User: How can a nanobody grip a small protein rich in both acidic and hydrophobic side chains, when covering the oily groups pays off but burying an unpaired charge is costly? The target is a bacterial plasmid stabilization protein.

Target sequence: MAGSIDLDWSDDALADLDRFAAFLQQQSPELAAIVAEEIIARAQLLSRHPKLGRPISTREEYRQIVMQVLGGTYVFQYRYDGNRIVMLRVFHGREAR

Starting nanobody: QVQLQESGGGLVQAGGSLRLSCAVSGITFSNAAMYWYRQAPGKQRELVAIIFGSRFTIYADSAKGRFTISRDNTKNTVYLQMDNLKPEDTAVYYCNAFINGVRYWGQGTQVTVSS

Modelled complex:
Amino acid sequence: MAGSIDLDWSDDALADLDRFAAFLQQQSPELAAIVAEEIIARAQLLSRHPKLGRPISTREEYRQIVMQVLGGTYVFQYRYDGNRIVMLRVFHGREAR
Amino acid sequence: QVQLQESGGGLVQAGGSLRLSCAVSGITFSNAAMYWYRQAPGKQRELVAIIFGSRFTIYADSAKGRFTISRDNTKNTVYLQMDNLKPEDTAVYYCNAFINGVRYWGQGTQVTVSS
């Protein structure tokens, strides 16, 4: 409806999800399904609240939001250009070194 | 308006195969996470499989190794290939789309597996 923005997933973001799903499904397929559903649902919240994340560069259209998903911390990096959202990357907790 | 239409259900003998289809209109299909659920009489609806994008798939334990979810974005259709069917797979199978914070359900298609 009004205020709902189209949300797309880049190939890199889908690959990030594949990495998480593969790991979790090896441990517990049931857990992997639940986590995947929550990650998708949380990311799609941005379709109604595209500025919920904060800018991560001098280009304010690039944004980041940190969300808790079933005890795990996930960082979503996305671009919002005023018309649509593209999920760029999904990181688990602390992946920086 | 959004429409999800399942097809491909029916009666099959144990050990057989069926391919379910779900045709989708009224949304940007490639952006939707697509699900198959099933509900047997007297039981709660349960997840069977998820597909998001072209390759991100998740299967319930009951489906793993026997069922394959896939999608064709040129036909706006999601599929469930069911092999080595068992009487315990007897259920109504539902297609579901999740996009932009909204979940849409199909009407369901009956799968009956006889012993």
């Amino acid at each position: 409806m009004a205020g709902s923005i189209d949300l797309d997933w880049s190939d890199d973001a889908l690959a990030d999800l594949d990495r998480f799903a593969a790991f979790l499904q090896q441990q517990s397929p049931e857990l992997a399904a639940i986590v995947a559903e929550e990650i998708i649902a949380r990311a799609q919240l941005l379709s109604r609240h595209p500025k919920l994340g904060r800018p991560i560069s001098t280009r304010e259209e690039y944004r980041q939001i940190v969300m808790q998903v079933l005890g795990g911390t996930y960082v979503f990096q996305y671009r919002y250009d005023g018309n649509r959202i593209v999920m760029l990357r999904v990181f688990h907790g602390r992946e920086a070194r | 308006q959004v429409q999800l239409q399942e097809s491909g259900g029916g009666l099959v003998q144990a050990g057989g195969s069926l391919r379910l289809s779900c045709a989708v209109s009224g949304i940007t299909f490639s952006n939707a996470a697509m699900y198959w659920y099933r509900q047997a009489p007297g039981k709660q609806r349960e997840l069977v499989a998820i597909i998001f994008g072209s390759r991100f798939t998740i299967y319930a334990d009951s489906a793993k190794g026997r069922f394959t979810i896939s999608r064709d974005n040129t036909k706006n259709t999601v599929y469930l290939q069911m092999d080595n069917l068992k009487p315990e797979d007897t259920a109504v199978y539902y297609c579901n789309a999740f996009i932009n914070g909204v979940r849409y359900w199909g009407q369901g298609t009956q799968v009956t597996v006889s012993s």

Expert: It needs a matching shape, with partners for any polar groups it covers. All structures and binding outcomes here are predictions from modeled interfaces, not measurements. Numbering runs sequentially along each chain, without an antibody scheme. The starting nanobody is the initial working design, and it has no reliable placement on the target.

User: Does changing I to Q at position 58, I to Y at 99, N to G at 100 and V to E at 102 give better affinity?

Expert: No, predicted affinity is poorer. These mutations alter binding loops CDR2 and CDR3, but neither design docks convincingly, so contacts cannot explain the decline.

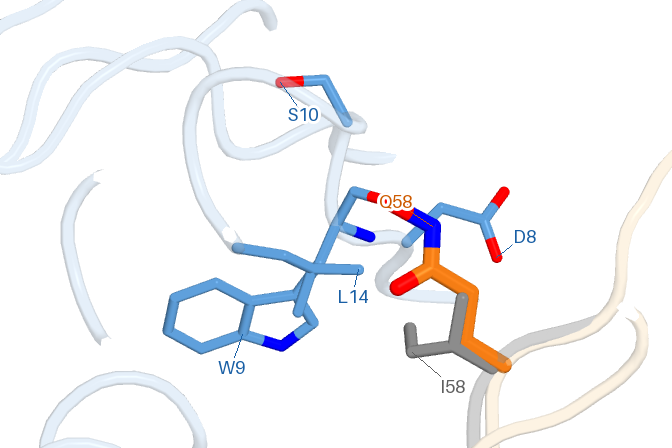
Position 58, I to Q, with target W9 and L14, the old binder overlaid on the new pose (old side chain gray, new orange, target blue). Here and below, any dashes link polar atoms that lie close in one sampled model; the text follows the consensus of the predictions, so the two can differ.

User: Would F to W at positions 52 and 56, I to V at 58 and N to I at 100 compromise the hold?

Expert: Yes, the predicted hold weakens. Larger CDR2 rings and a more hydrophobic CDR3 still leave the placement uncertain.

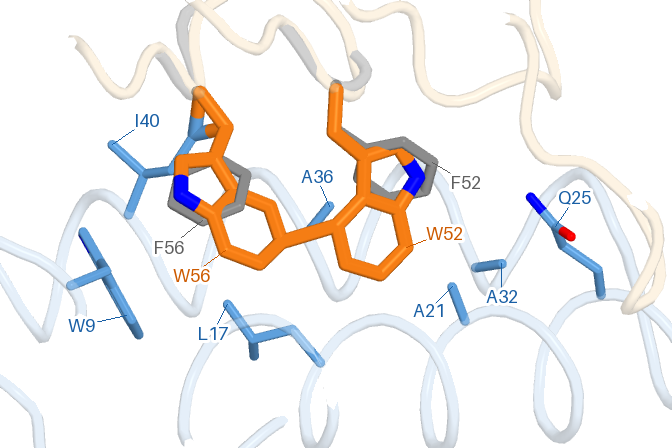
Both F to W mutations with target W9, L17 and I40, the old binder overlaid on the new pose.

User: Does Y to W at position 59 enhance affinity?

Expert: No, modeled affinity is diminished. The bulkier CDR2 ring yields no dependable contacts to interpret.

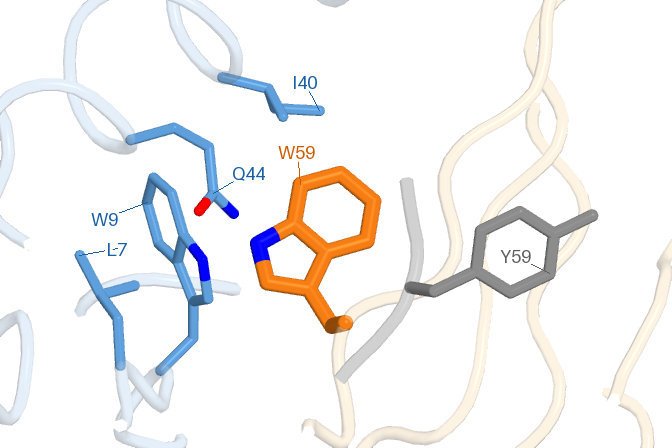
Position 59, Y to W, with target W9 and I40, the old binder overlaid on the new pose.

User: Would a variant with F to Y at position 56 outcompete the working design?

Expert: No, it is predicted to lose. It adds only a hydroxyl in CDR2, and without a settled pose the reason is unclear.

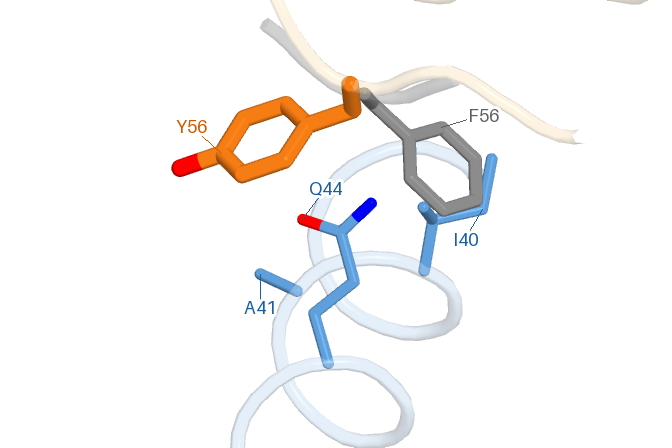
Position 56, F to Y, with target I40 and Q44, the old binder overlaid on the new pose.

User: Does I to V at position 50 lose affinity?

Expert: No, it gains predicted affinity and becomes the working design. A credible pose appears, though V50 in CDR2 only grazes target A33. Other binder residues do the packing: F52 against target W9, L14 and I40; F56 against L17, D18, A21 and A36; I58 against A21, Q25, P29, A32 and A33; and F98 against E37 and A41. Removing a methyl group may let these neighbors settle onto the largely helical surface.

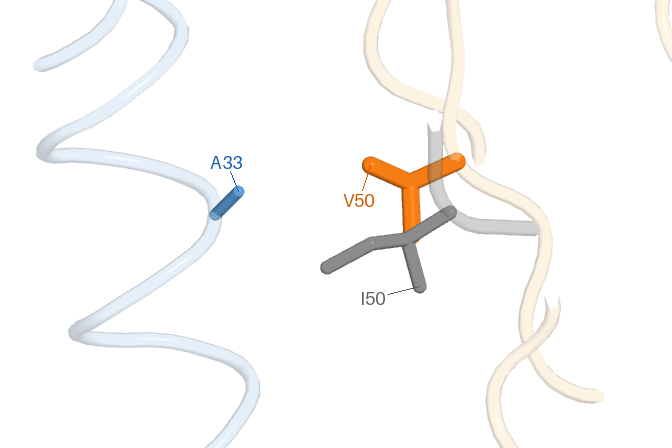
Position 50, I to V, with target A33.

User: Is the binder improved by V to K at position 50, S to N at 54, I to P at 58 and N to I at 100?

Expert: It appears not; predicted binding worsens greatly and the pose becomes unreliable. Lysine puts a charge where V50 approached target A33, and proline may distort the backbone where I58 packed. Either could hurt, but neither is isolated.

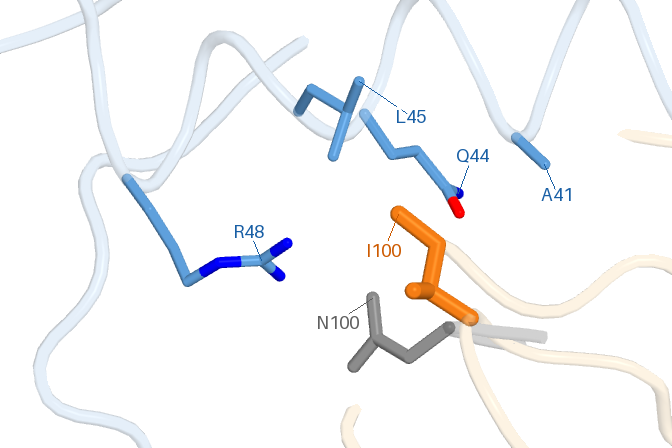
Position 100, N to I, with target Q44 and L45, overlaid on the earlier pose.

User: Does F to M at position 52, with I to Y at 58, F to K at 98 and N to F at 100, give better affinity?

Expert: No, computed affinity is far poorer, with no trustworthy pose. The packing residues F52, I58 and F98 all change together, so the blame cannot be divided.

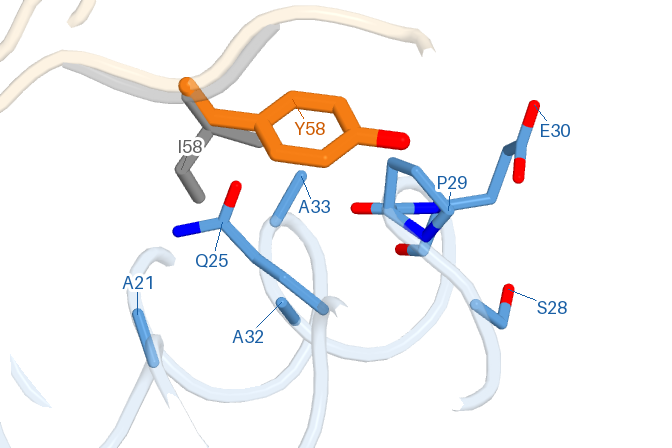
Position 58, I to Y, with target Q25, P29 and A32, overlaid on the earlier pose.

User: Would F to S at position 52 alone compromise the hold?

Expert: Yes, severely, in the prediction, and the defined pose disappears. Small, polar serine probably cannot cover target W9, L14 and I40 as the phenyl ring does, which suggests F52 is an anchor.

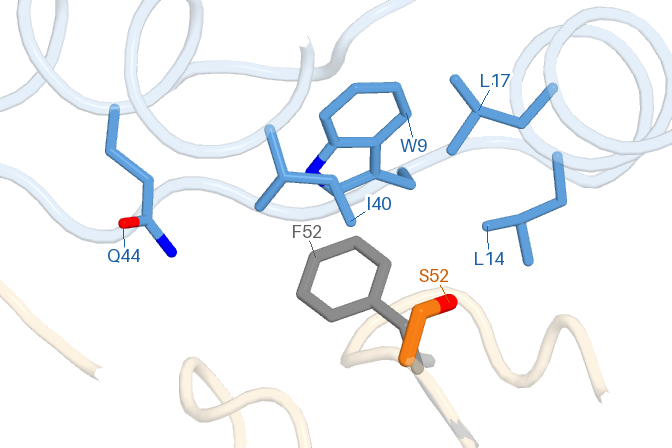
Position 52, F to S, with target W9, L14 and I40, overlaid on the earlier pose.

User: Is affinity enhanced by T to K at position 57, I to L at 58, F to N at 98 and N to Q at 100?

Expert: No, predicted affinity is greatly diminished and docking becomes uncertain. Binder T57 and N100 had only glancing contacts, so reshaping I58 or removing the F98 ring from target E37 and A41 seems the likelier cause.

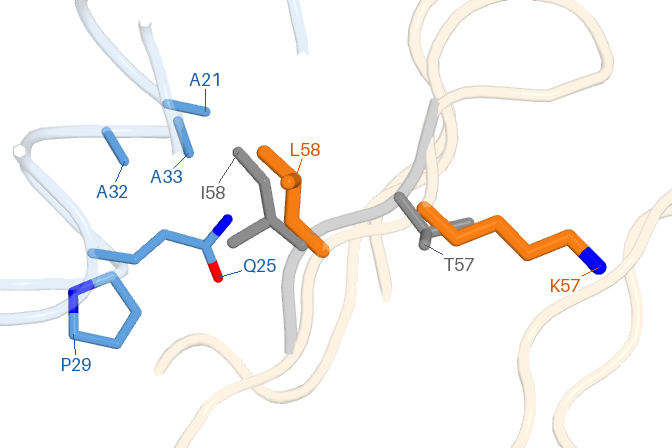
The mutations at 57 and 58 with target A21, Q25 and P29, overlaid on the earlier pose.

User: Would a variant with F to M at position 56, T to Y at 57, I to F at 58 and F to K at 98 outcompete the working design?

Expert: No, it is expected to lose badly, and it lacks a dependable pose. Target alanines beneath binder F56, I58 and F98 offer a shallow surface that may demand closely matched shapes.

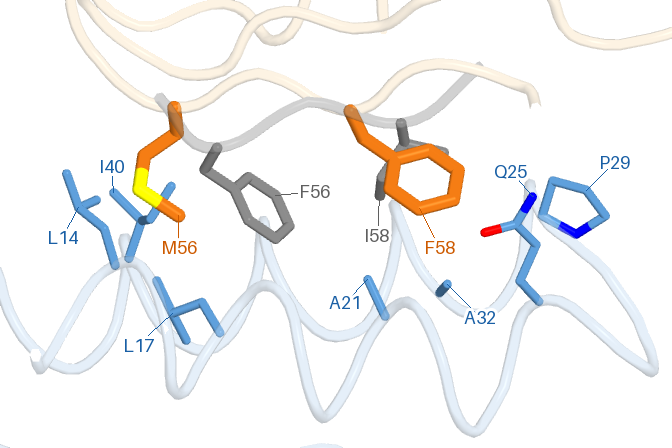
The mutations at 56 and 58 with target L17, A21 and P29.

User: Does A to L at position 33 lose affinity?

Expert: No, it gains modeled affinity and is carried forward. The binder's alanine in CDR1 made no lasting contact, whereas leucine reaches target E37 and I40. It plausibly fills a gap, since even glutamate has a hydrocarbon stem to lean against.

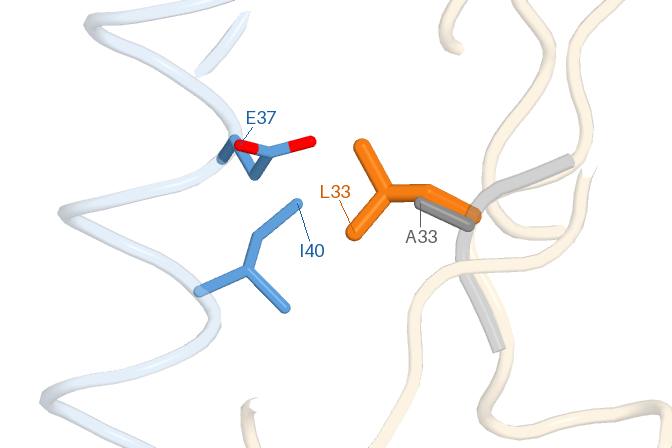
Position 33, A to L, with target E37 and I40.

User: Is the binder improved by S to V at position 54, F to Y at 56, I to L at 58 and F to R at 98?

Expert: It appears not; predicted binding is much worse, with no secure placement. Tyrosine might bury a hydroxyl near target L17, and arginine, despite nearby target E37, may not replace the F98 ring's packing. Neither idea is tested alone here.

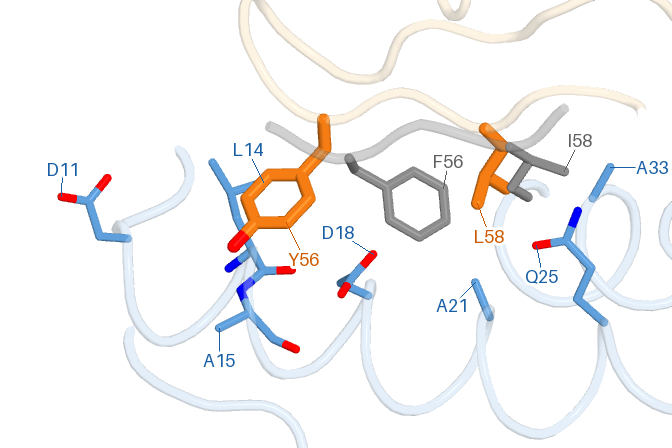
The mutations at 56 and 58 with target L14, D18 and A21.

User: Does N to R at position 100 give better affinity?

Expert: No, predicted affinity is about equal, so the working design stays. In CDR3, N100 makes a backbone hydrogen bond to target Q44, which R100 merely brushes. Binder Y35 gains packing against target E37, perhaps offsetting that loss.

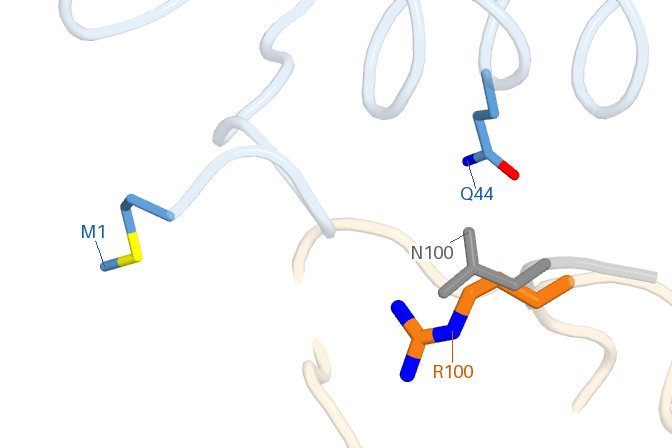
Position 100, N to R, with target M1 and Q44.

User: Would T to I at position 28, L to F at 33, Y to G at 35 and S to T at 54 compromise the hold?

Expert: Unlikely; the modeled hold stays about the same, and the variant is not kept. Binder F33 adds target A36 to its contacts with E37 and I40. However, the hydrogen bond from binder Y35 to target E37 goes, as do the salt bridge from binder R55 to target D18 and faint contacts at 28 and 54. Gains and losses may cancel.

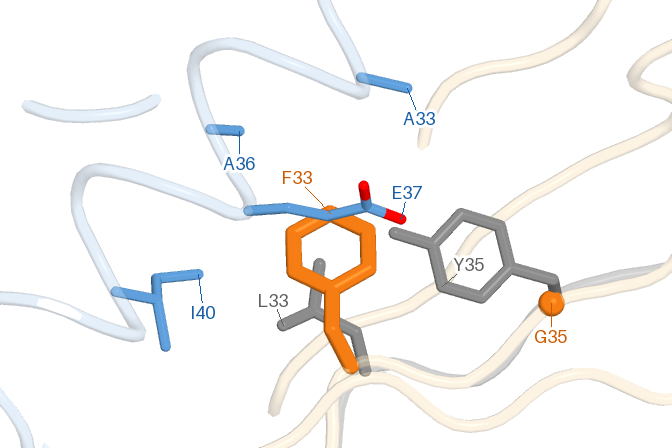
The mutations at 33 and 35 with target A36, E37 and I40.

User: Is affinity enhanced by L to N at position 33, F to E at 52, R to Y at 55 and I to H at 58?

Expert: No, computed affinity falls sharply and no clear pose remains. Polar groups replace hydrophobic packers, including a charge where F52 met target W9, L14, L17 and I40. Tyrosine also cannot form R55's salt bridge to target D18. Any of these could contribute.

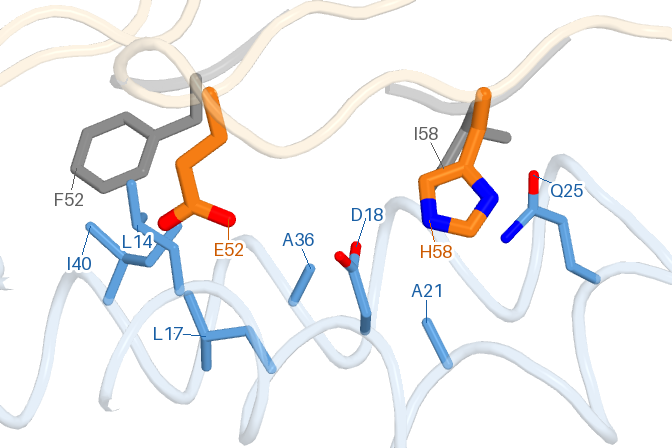
The mutations at 52 and 58 with target L14, L17 and A21, overlaid on the earlier pose.

User: Would a variant with N to E at position 31, Y to S at 35, I to L at 99 and N to R at 100 outcompete the working design?

Expert: Yes, by a wide predicted margin, and it becomes the working design. In CDR1, E31 keeps the backbone hydrogen bond to target Q44 and adds a bond to the backbone of target L7, despite sitting near negatively charged D6. Binder R100 keeps its position's backbone bond to Q44 and now rests against it, while L99 skims Q44 as isoleucine did. Binder S35 gives up the hydrogen bond to target E37, and L33 leaves target I40. The new contacts may outweigh these losses, but no single mutation earns the credit, and R100 alone was neutral.

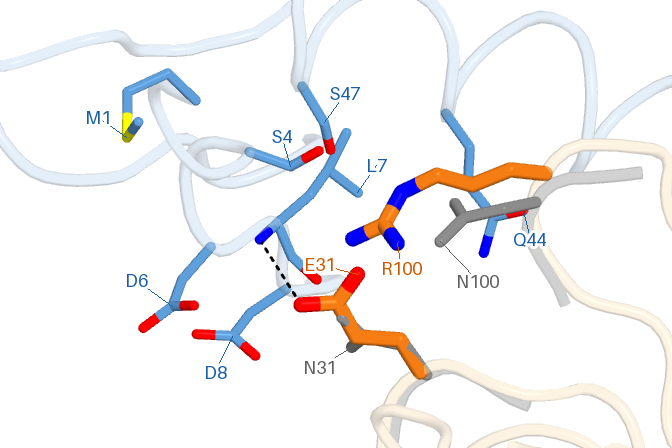
The mutations at 31 and 100 with target D6, L7 and Q44.

User: Does I to Q at position 58 lose affinity in this design?

Expert: Yes, much predicted affinity is lost, so I58 stays. Glutamine still meets target A21 and A32 but loses Q25, P29 and A33, and binder E31 loses its backbone bond to target Q44. A flexible, polar side chain probably fills this shallow patch less well than branched isoleucine.

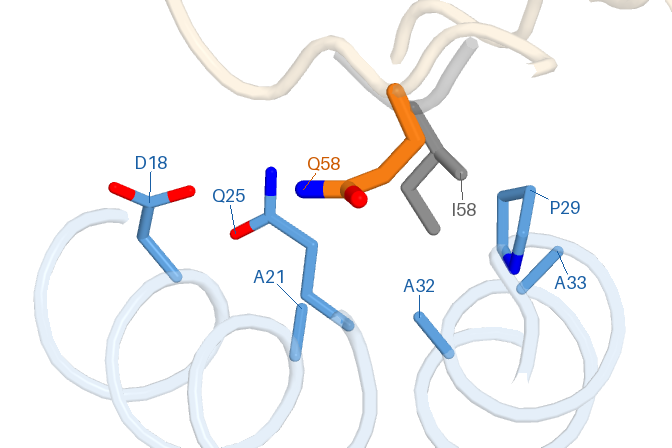
Position 58, I to Q, with target A21, P29 and A32.

User: Which design is best overall, and what does this target want?

Expert: The best carries E31, L33, S35, V50, L99 and R100. It has a confidently modeled interface and far better predicted binding than the start.

Final nanobody: QVQLQESGGGLVQAGGSLRLSCAVSGITFSEALMSWYRQAPGKQRELVAVIFGSRFTIYADSAKGRFTISRDNTKNTVYLQMDNLKPEDTAVYYCNAFLRGVRYWGQGTQVTVSS

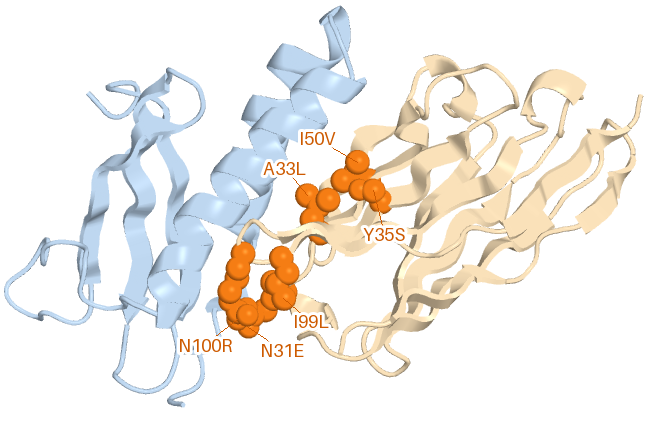
The final complex, target pale blue and binder pale orange, with mutated side chains as orange spheres.

The predictions favor a hydrophobic core on the binder: aromatic F52 over target W9, L14, L17 and I40, and branched I58 over the patch from A21 to A33. Single mutations support both. Binder F56 and F98 add rings against the helices, though the evidence there is less direct. Valine is preferred to isoleucine at 50, and leucine to alanine at 33, while framework L47 rests against target E30.

Around that core, the modeled interface has polar partners: binder R55 and R103 form salt bridges with target D18 and E37 respectively, E31 bonds to the backbone of target L7, and E31 and R100 make backbone hydrogen bonds with target Q44. The predictions argue against small or polar replacements at 52 and 58, and against reshaping several packing residues at once.